User: What surface of the target does this binder cover? The target is Heme-binding protein 2-like from Decapoda, possibly a single domain of it, and the binder is a 63-residue minibinder.

Target sequence: MRTFAALALLAQVCQLALAIESAPYDLVNSAETYEERVYPAQKWVTTSHLSISHHEATNDVMFRKLFNYIDGQNDAAMKIDMTAPVTTLVIPGEGPNCENNFTMSFYVPAAHQDNPPTPTNPDVYIEERPELHDWIVNAAQLHDDLVAAGEEGVDFQTYYTVGYDSPFVIIGRNNEVWFMKNDMN

Starting binder: SKHIPPAAVFFAKYLYEKLGIENLSKEERELIKEVWRSHKDSGSEQVRDIAQELLKRLLEEEQ

Modelled complex:
Amino acid sequence: MRTFAALALLAQVCQLALAIESAPYDLVNSAETYEERVYPAQKWVTTSHLSISHHEATNDVMFRKLFNYIDGQNDAAMKIDMTAPVTTLVIPGEGPNCENNFTMSFYVPAAHQDNPPTPTNPDVYIEERPELHDWIVNAAQLHDDLVAAGEEGVDFQTYYTVGYDSPFVIIGRNNEVWFMKNDMN
Amino acid sequence: SKHIPPAAVFFAKYLYEKLGIENLSKEERELIKEVWRSHKDSGSEQVRDIAQELLKRLLEEEQ
Repeated sequence: MRTFAALALLAQVCQLALAIESAPYDLVNSAETYEERVYPAQKWVTTSHLSISHHEATNDVMFRKLFNYIDGQNDAAMKIDMTAPVTTLVIPGEGPNCENNFTMSFYVPAAHQDNPPTPTNPDVYIEERPELHDWIVNAAQLHDDLVAAGEEGVDFQTYYTVGYDSPFVIIGRNNEVWFMKNDMN
Repeated sequence: SKHIPPAAVFFAKYLYEKLGIENLSKEERELIKEVWRSHKDSGSEQVRDIAQELLKRLLEEEQ
């Protein structure tokens, strides 16, 4: 069995067996190739890493830091249930030598939204993420579909890569890309 | 090790601790052990320690 296929199967079992909590949203519109969603203002636990490699930043560096937080690296030494999705915000060219800023987050489960324990790792923080109005495309999608649909005020420069099925594989058939709507329109 | 990302070690730990051996099929247990075996000599102390400790624990439980 190939490594990535095996890991995807394991992640699918986890989702079914554990009923992993998902970040809440309101569905605004559903088209053939994308969705429009509003994610309410919620808290996420977040860390950042500068790299030229999305894979290195996410799989080798950032996931570990966030996992350690939910596994007890917080001021309450509390274990917190894993949630979905894992989001990685991509800010191109922010670092020296044309590195990107990758910012990975776990959704803080509803039970802890009012008072999440404080991370003890200084590289990890509680993000008060504002309400996001965004367009969600399945992976390999498409700046061009949104433009062809006439959607305006879309930020294509800074975007999220979003994984539901496996934190081990950030890019796959069940992954999403989120493009944000600029409220100026 | 470089075929299976380090994040998989932590995800396998989460599954094992939440489900336990009684709720993991034989196939699932073999996948988890493969993940940990691939990182038992990791340069990362945390990844290596998790992989070695939990692999040993699961193998002992299967006996």

Reply: It covers a helical stretch of the target carrying Phe63, Arg64 and Phe67, nearby loops around Met82 and Pro167, and part of the hydrophobic N-terminal segment. Charged target residues such as Asp71, Lys79 and Asp81 border this patch. The binder's first helix supplies most of the contacts. Every structure and outcome here is a prediction, and none rests on a binding measurement.

User: What does F11R, in the binder's first helix, do?

Reply: This mutant ranks better than the start. Binder Phe11 lies against target Ala11, Cys14, Met82, Pro167 and Phe168, whereas arginine meets target Phe63 and hydrogen bonds to the backbone of Asp165. The binder also shifts: its Leu15 leaves target Leu10 and Cys14 for Pro167 and Phe168. The gain may come from the new hydrogen bond, the new seating or both. F11R is carried forward.

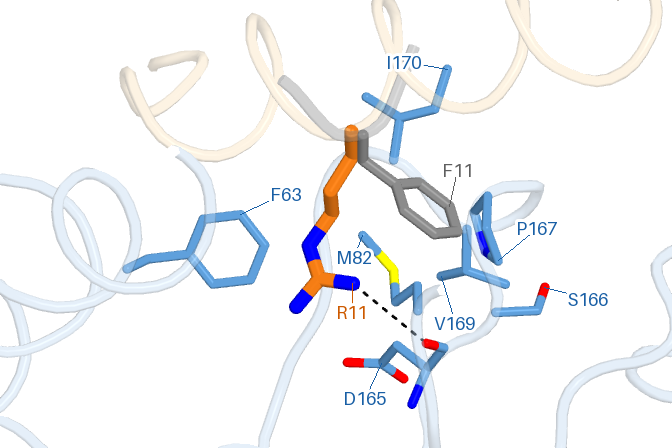
F11R is shown with the old side chain in gray, the new one in orange and target residues, including Phe63, Met82 and Asp165, in blue. These views use one predicted model apiece and draw its polar contacts as dashes; a bond that most other predictions lack is treated as absent in the text.

User: What about Y14K, further along that helix?

Reply: It ranks far worse than the best design so far. Binder Tyr14 rests against target Phe67, Met82 and Pro167 and hydrogen bonds to the Met82 backbone. The lysine mutant cannot be placed reliably, so its contacts are unknown. A flexible, charged chain is probably a poor substitute for a broad ring on this hydrophobic patch.

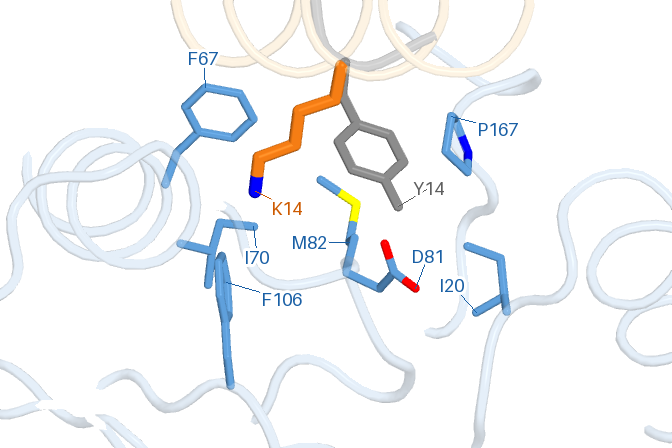
Y14K is laid onto the earlier design's pose, near target Phe67, Met82 and Pro167.

User: How does Q46F fare in the third helix?

Reply: The calculation strongly disfavors it. Binder Gln46 lies along target Arg64 and hydrogen bonds to Asn68. A phenylalanine side chain cannot make that bond, which may be why no dependable binding arrangement emerges.

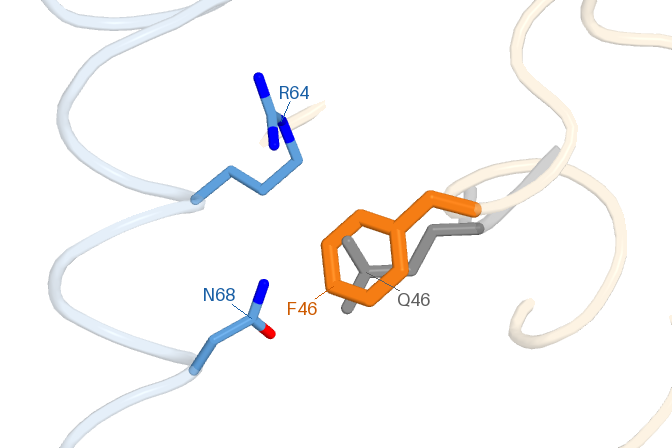
Q46F is overlaid on the earlier pose beside target Arg64 and Asn68.

User: And K13I, in the first helix?

Reply: This substitution ranks far worse. Binder Lys13 forms a salt bridge with target Asp71, although it also sits near the like charge of target Lys79. Isoleucine removes both the attraction and the repulsion, and the binder's placement becomes uncertain. That suggests the salt bridge matters more.

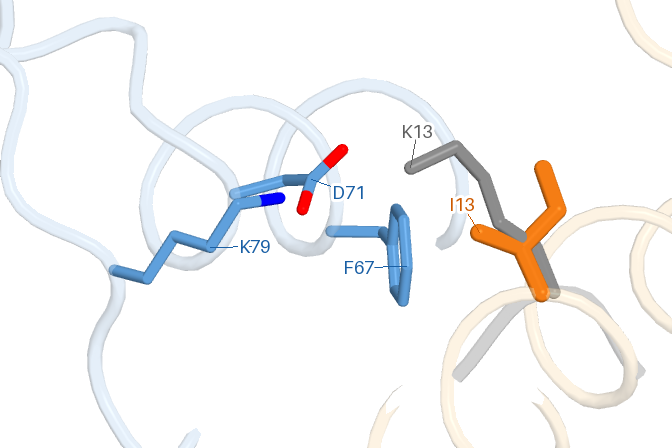
K13I is superimposed on the earlier pose with target Phe67, Asp71 and Lys79.

User: What happens with I4K, in the binder's opening loop?

Reply: The mutant ranks worse. Binder Ile4 only grazes target Ile171, and lysine similarly brushes Ile170. The losses appear elsewhere: binder Pro6 leaves target Asp60, binder Ala7 loses its backbone hydrogen bond with target Asn59, and binder Tyr14 parts from target Phe67. A charge here may unsettle how the first helix sits.

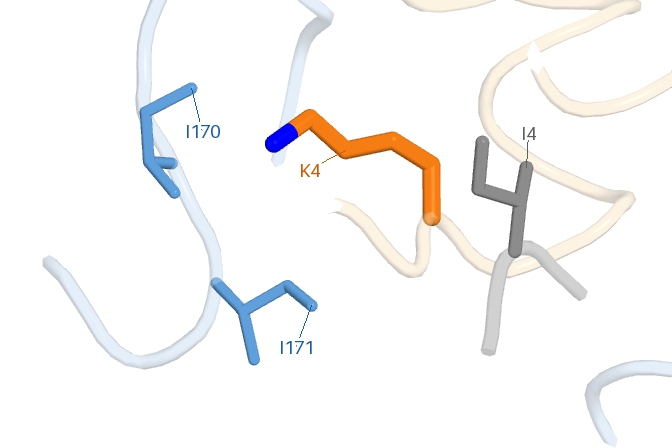
I4K appears beside target Ile170 and Ile171.

User: How about V35L, in the second helix?

Reply: It is disfavored relative to the best design so far. Binder Val35 makes glancing contact with target Ile170, while leucine finds no lasting partner. Binder Leu31 also loses target Ile170, and binder Tyr14 loses target Phe67. The larger side chain may nudge the helices out of position.

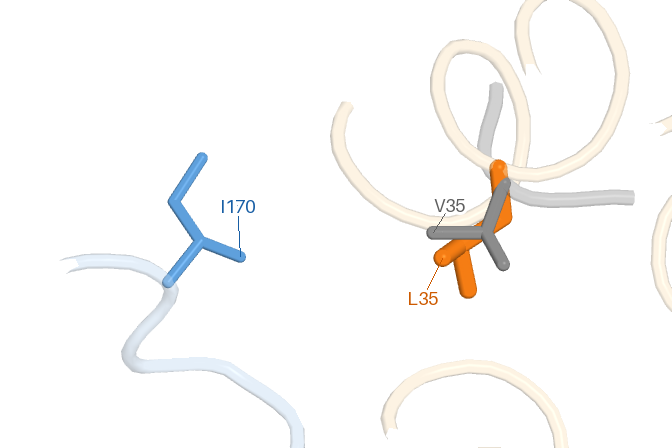
V35L is drawn with target Ile170.

User: What does Q46Y give?

Reply: A far worse ranking. The mutant has no trustworthy pose to compare with glutamine's contacts at target Arg64 and Asn68. Tyrosine can hydrogen bond, but its hydroxyl sits at the end of a long, rigid ring, so reach and shape probably matter here too.

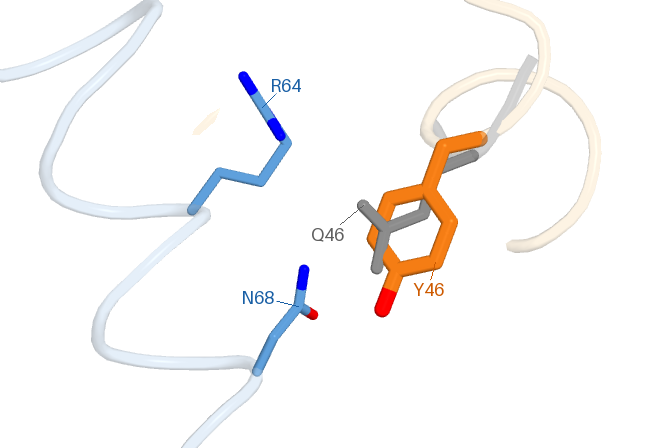
Q46Y is laid onto the earlier pose next to target Arg64 and Asn68.

User: And Q46L?

Reply: Leucine also ranks far worse, and the modelled complex is again unreliable. It is close to glutamine in size, so bulk alone is an unlikely explanation. All three replacements lack the amide that bonds to target Asn68, which is plausibly their shared problem.

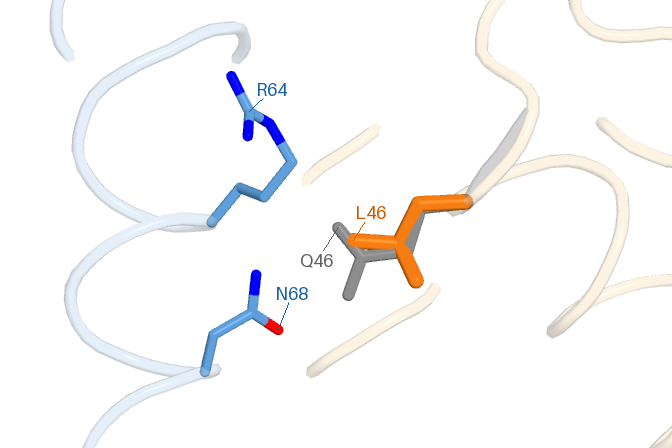
Q46L is set on the earlier pose with target Arg64 and Asn68.

User: What is the effect of L31I, in the second helix?

Reply: The ranking stays about the same. Binder Leu31 touches target Ile170, while isoleucine touches Phe168 instead, and binder Glu28 picks up target Cys14. This looks like an even exchange of hydrophobic contacts. The best design so far keeps Leu31.

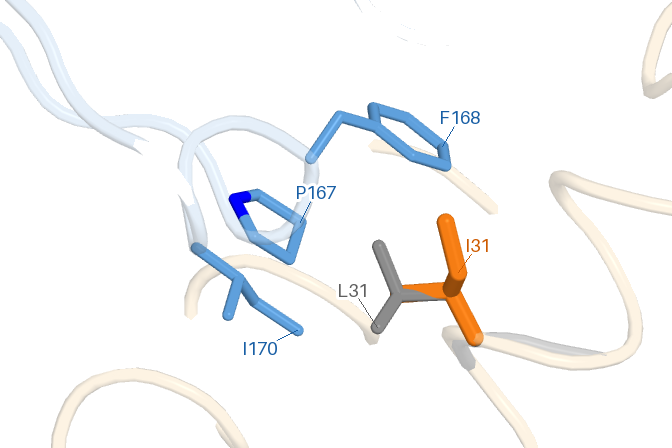
L31I is shown with the old binder laid onto the new pose, near target Pro167, Phe168 and Ile170.

User: What about A7T, early in the first helix?

Reply: The calculation strongly favors it. Binder Ala7 sits against target Asn59 and Phe63, with a backbone-to-backbone hydrogen bond to Asn59. Threonine keeps both neighbors and bonds to Asn59 through its side chain. Binder Pro6 moves from target Asp60 to Asn59, which binder Pro5 no longer touches. Threonine's hydroxyl and methyl groups may suit a spot between an amide and an aromatic ring. A7T is kept alongside F11R.

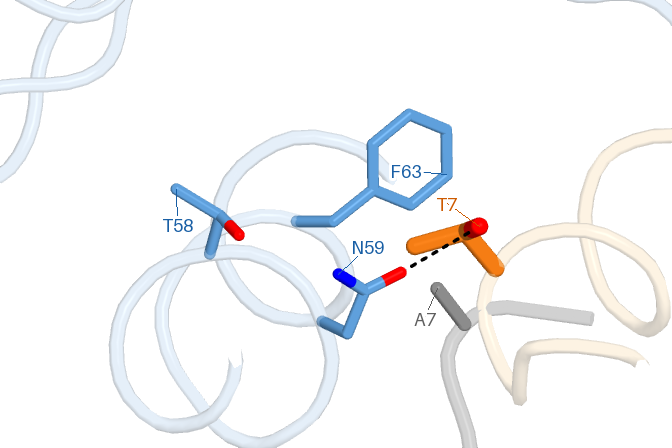
A7T is shown among target Thr58, Asn59 and Phe63.

User: How does F10V do, one turn along?

Reply: It ranks far worse than the best design so far. Binder Phe10 spans target Phe63, Arg64 and Phe67. Valine is hydrophobic but probably too short to cover that surface, and the prediction settles on no convincing pose.

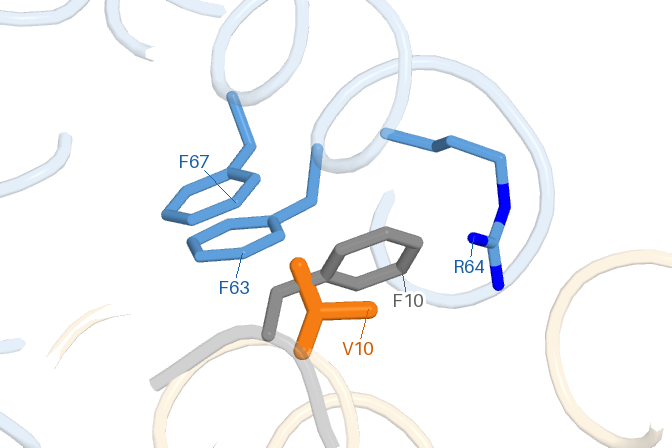
F10V appears with target Phe63, Arg64 and Phe67.

User: And K13N?

Reply: This mutant is heavily disfavored. Binder Lys13 now leans on target Phe67 as well as pairing with Asp71, while the asparagine mutant's position is unresolved. Asparagine is polar but short and neutral. Together with K13I, this points to a need for positive charge with enough reach.

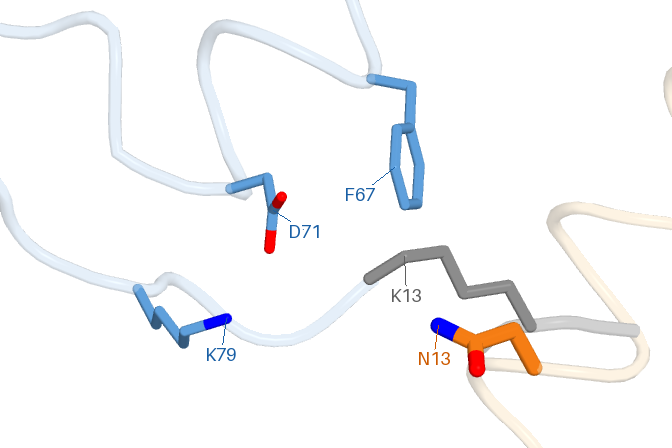
K13N is drawn near target Phe67, Asp71 and Lys79.

User: What does P6N do at the start of the first helix?

Reply: It ranks better. Binder Pro6 simply rests against target Asn59. Asparagine keeps that contact, hydrogen bonds to Asn59 through its backbone, and bonds to target Asp60 through its side chain. Binder Thr7 gains a backbone hydrogen bond to target Asn59, and binder Gln46 regains contact with target Arg64. Proline has neither a backbone NH nor a polar side chain, so supplying them may explain the gain. P6N joins the best design so far.

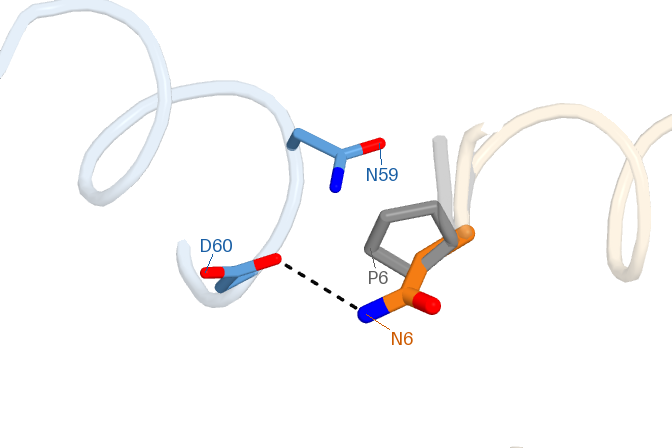
P6N is shown beside target Asn59 and Asp60.

User: How about F10R?

Reply: The result is a far worse ranking. The ring that lies against target Phe63, Arg64 and Phe67 is gone, and no credible pose is found. Arginine has length, but would bring positive charge near target Arg64. Taken with F10V, this suggests the position needs a large nonpolar face.

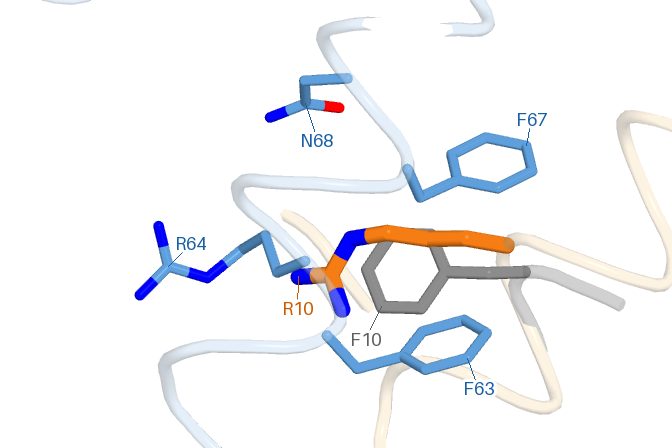
F10R is overlaid on the earlier pose with target Phe63, Arg64, Phe67 and Asn68.

User: What about E27D, in the second helix?

Reply: The ranking is essentially unchanged. Neither binder Glu27 nor the aspartate keeps a consistent contact with the target, and the charge is preserved. Glu27 stays.

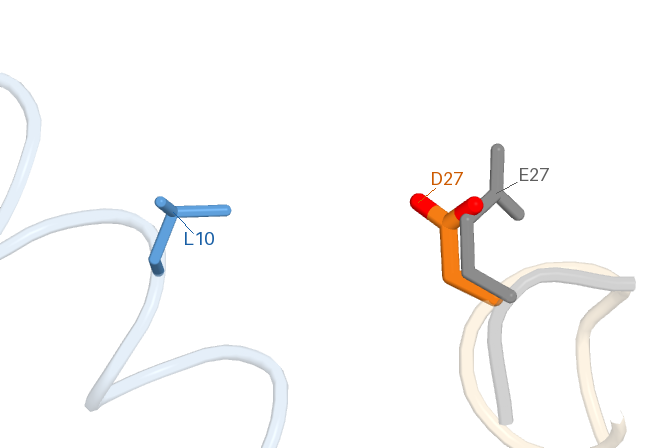
E27D is drawn with target Leu10.

User: Which design ranks best overall?

Reply: The one carrying P6N+A7T+F11R. It ranks far better than the start, and its interface is predicted with confidence.

Its sequence is: SKHIPNTAVFRAKYLYEKLGIENLSKEERELIKEVWRSHKDSGSEQVRDIAQELLKRLLEEEQ

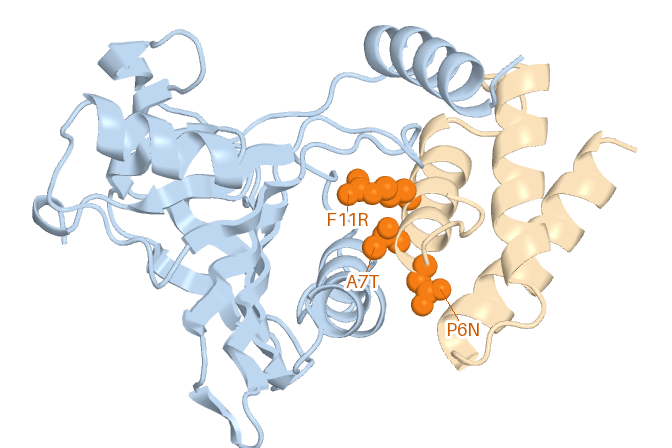
The whole final complex shows the target in pale blue and the binder in pale orange, with the side chains changed by P6N+A7T+F11R as orange spheres.

User: What does this target want from a binder?

Reply: The predictions favor a first helix with an aromatic center and well-placed polar partners. Binder Phe10 and Tyr14 cover the target's Phe63, Phe67 and Met82 patch, while binder Arg11 reaches the backbone of target Asp165. Small hydrogen-bonding residues at binder positions 6 and 7 suit target Asn59 and Asp60. Binder position 13 favors a long, positive side chain for target Asp71, and position 46 an amide for target Asn68. Binder Leu15, Glu17 and Lys18 also make contacts, but no mutant tests their importance.

The calculation disfavors shrinking or charging binder Phe10, replacing Tyr14 with lysine, neutralizing Lys13, and putting leucine or an aromatic ring at position 46. Even at the binder's lightly contacting edges, it prefers Ile4 to lysine and Val35 to leucine, while the conservative substitutions at positions 27 and 31 make little difference.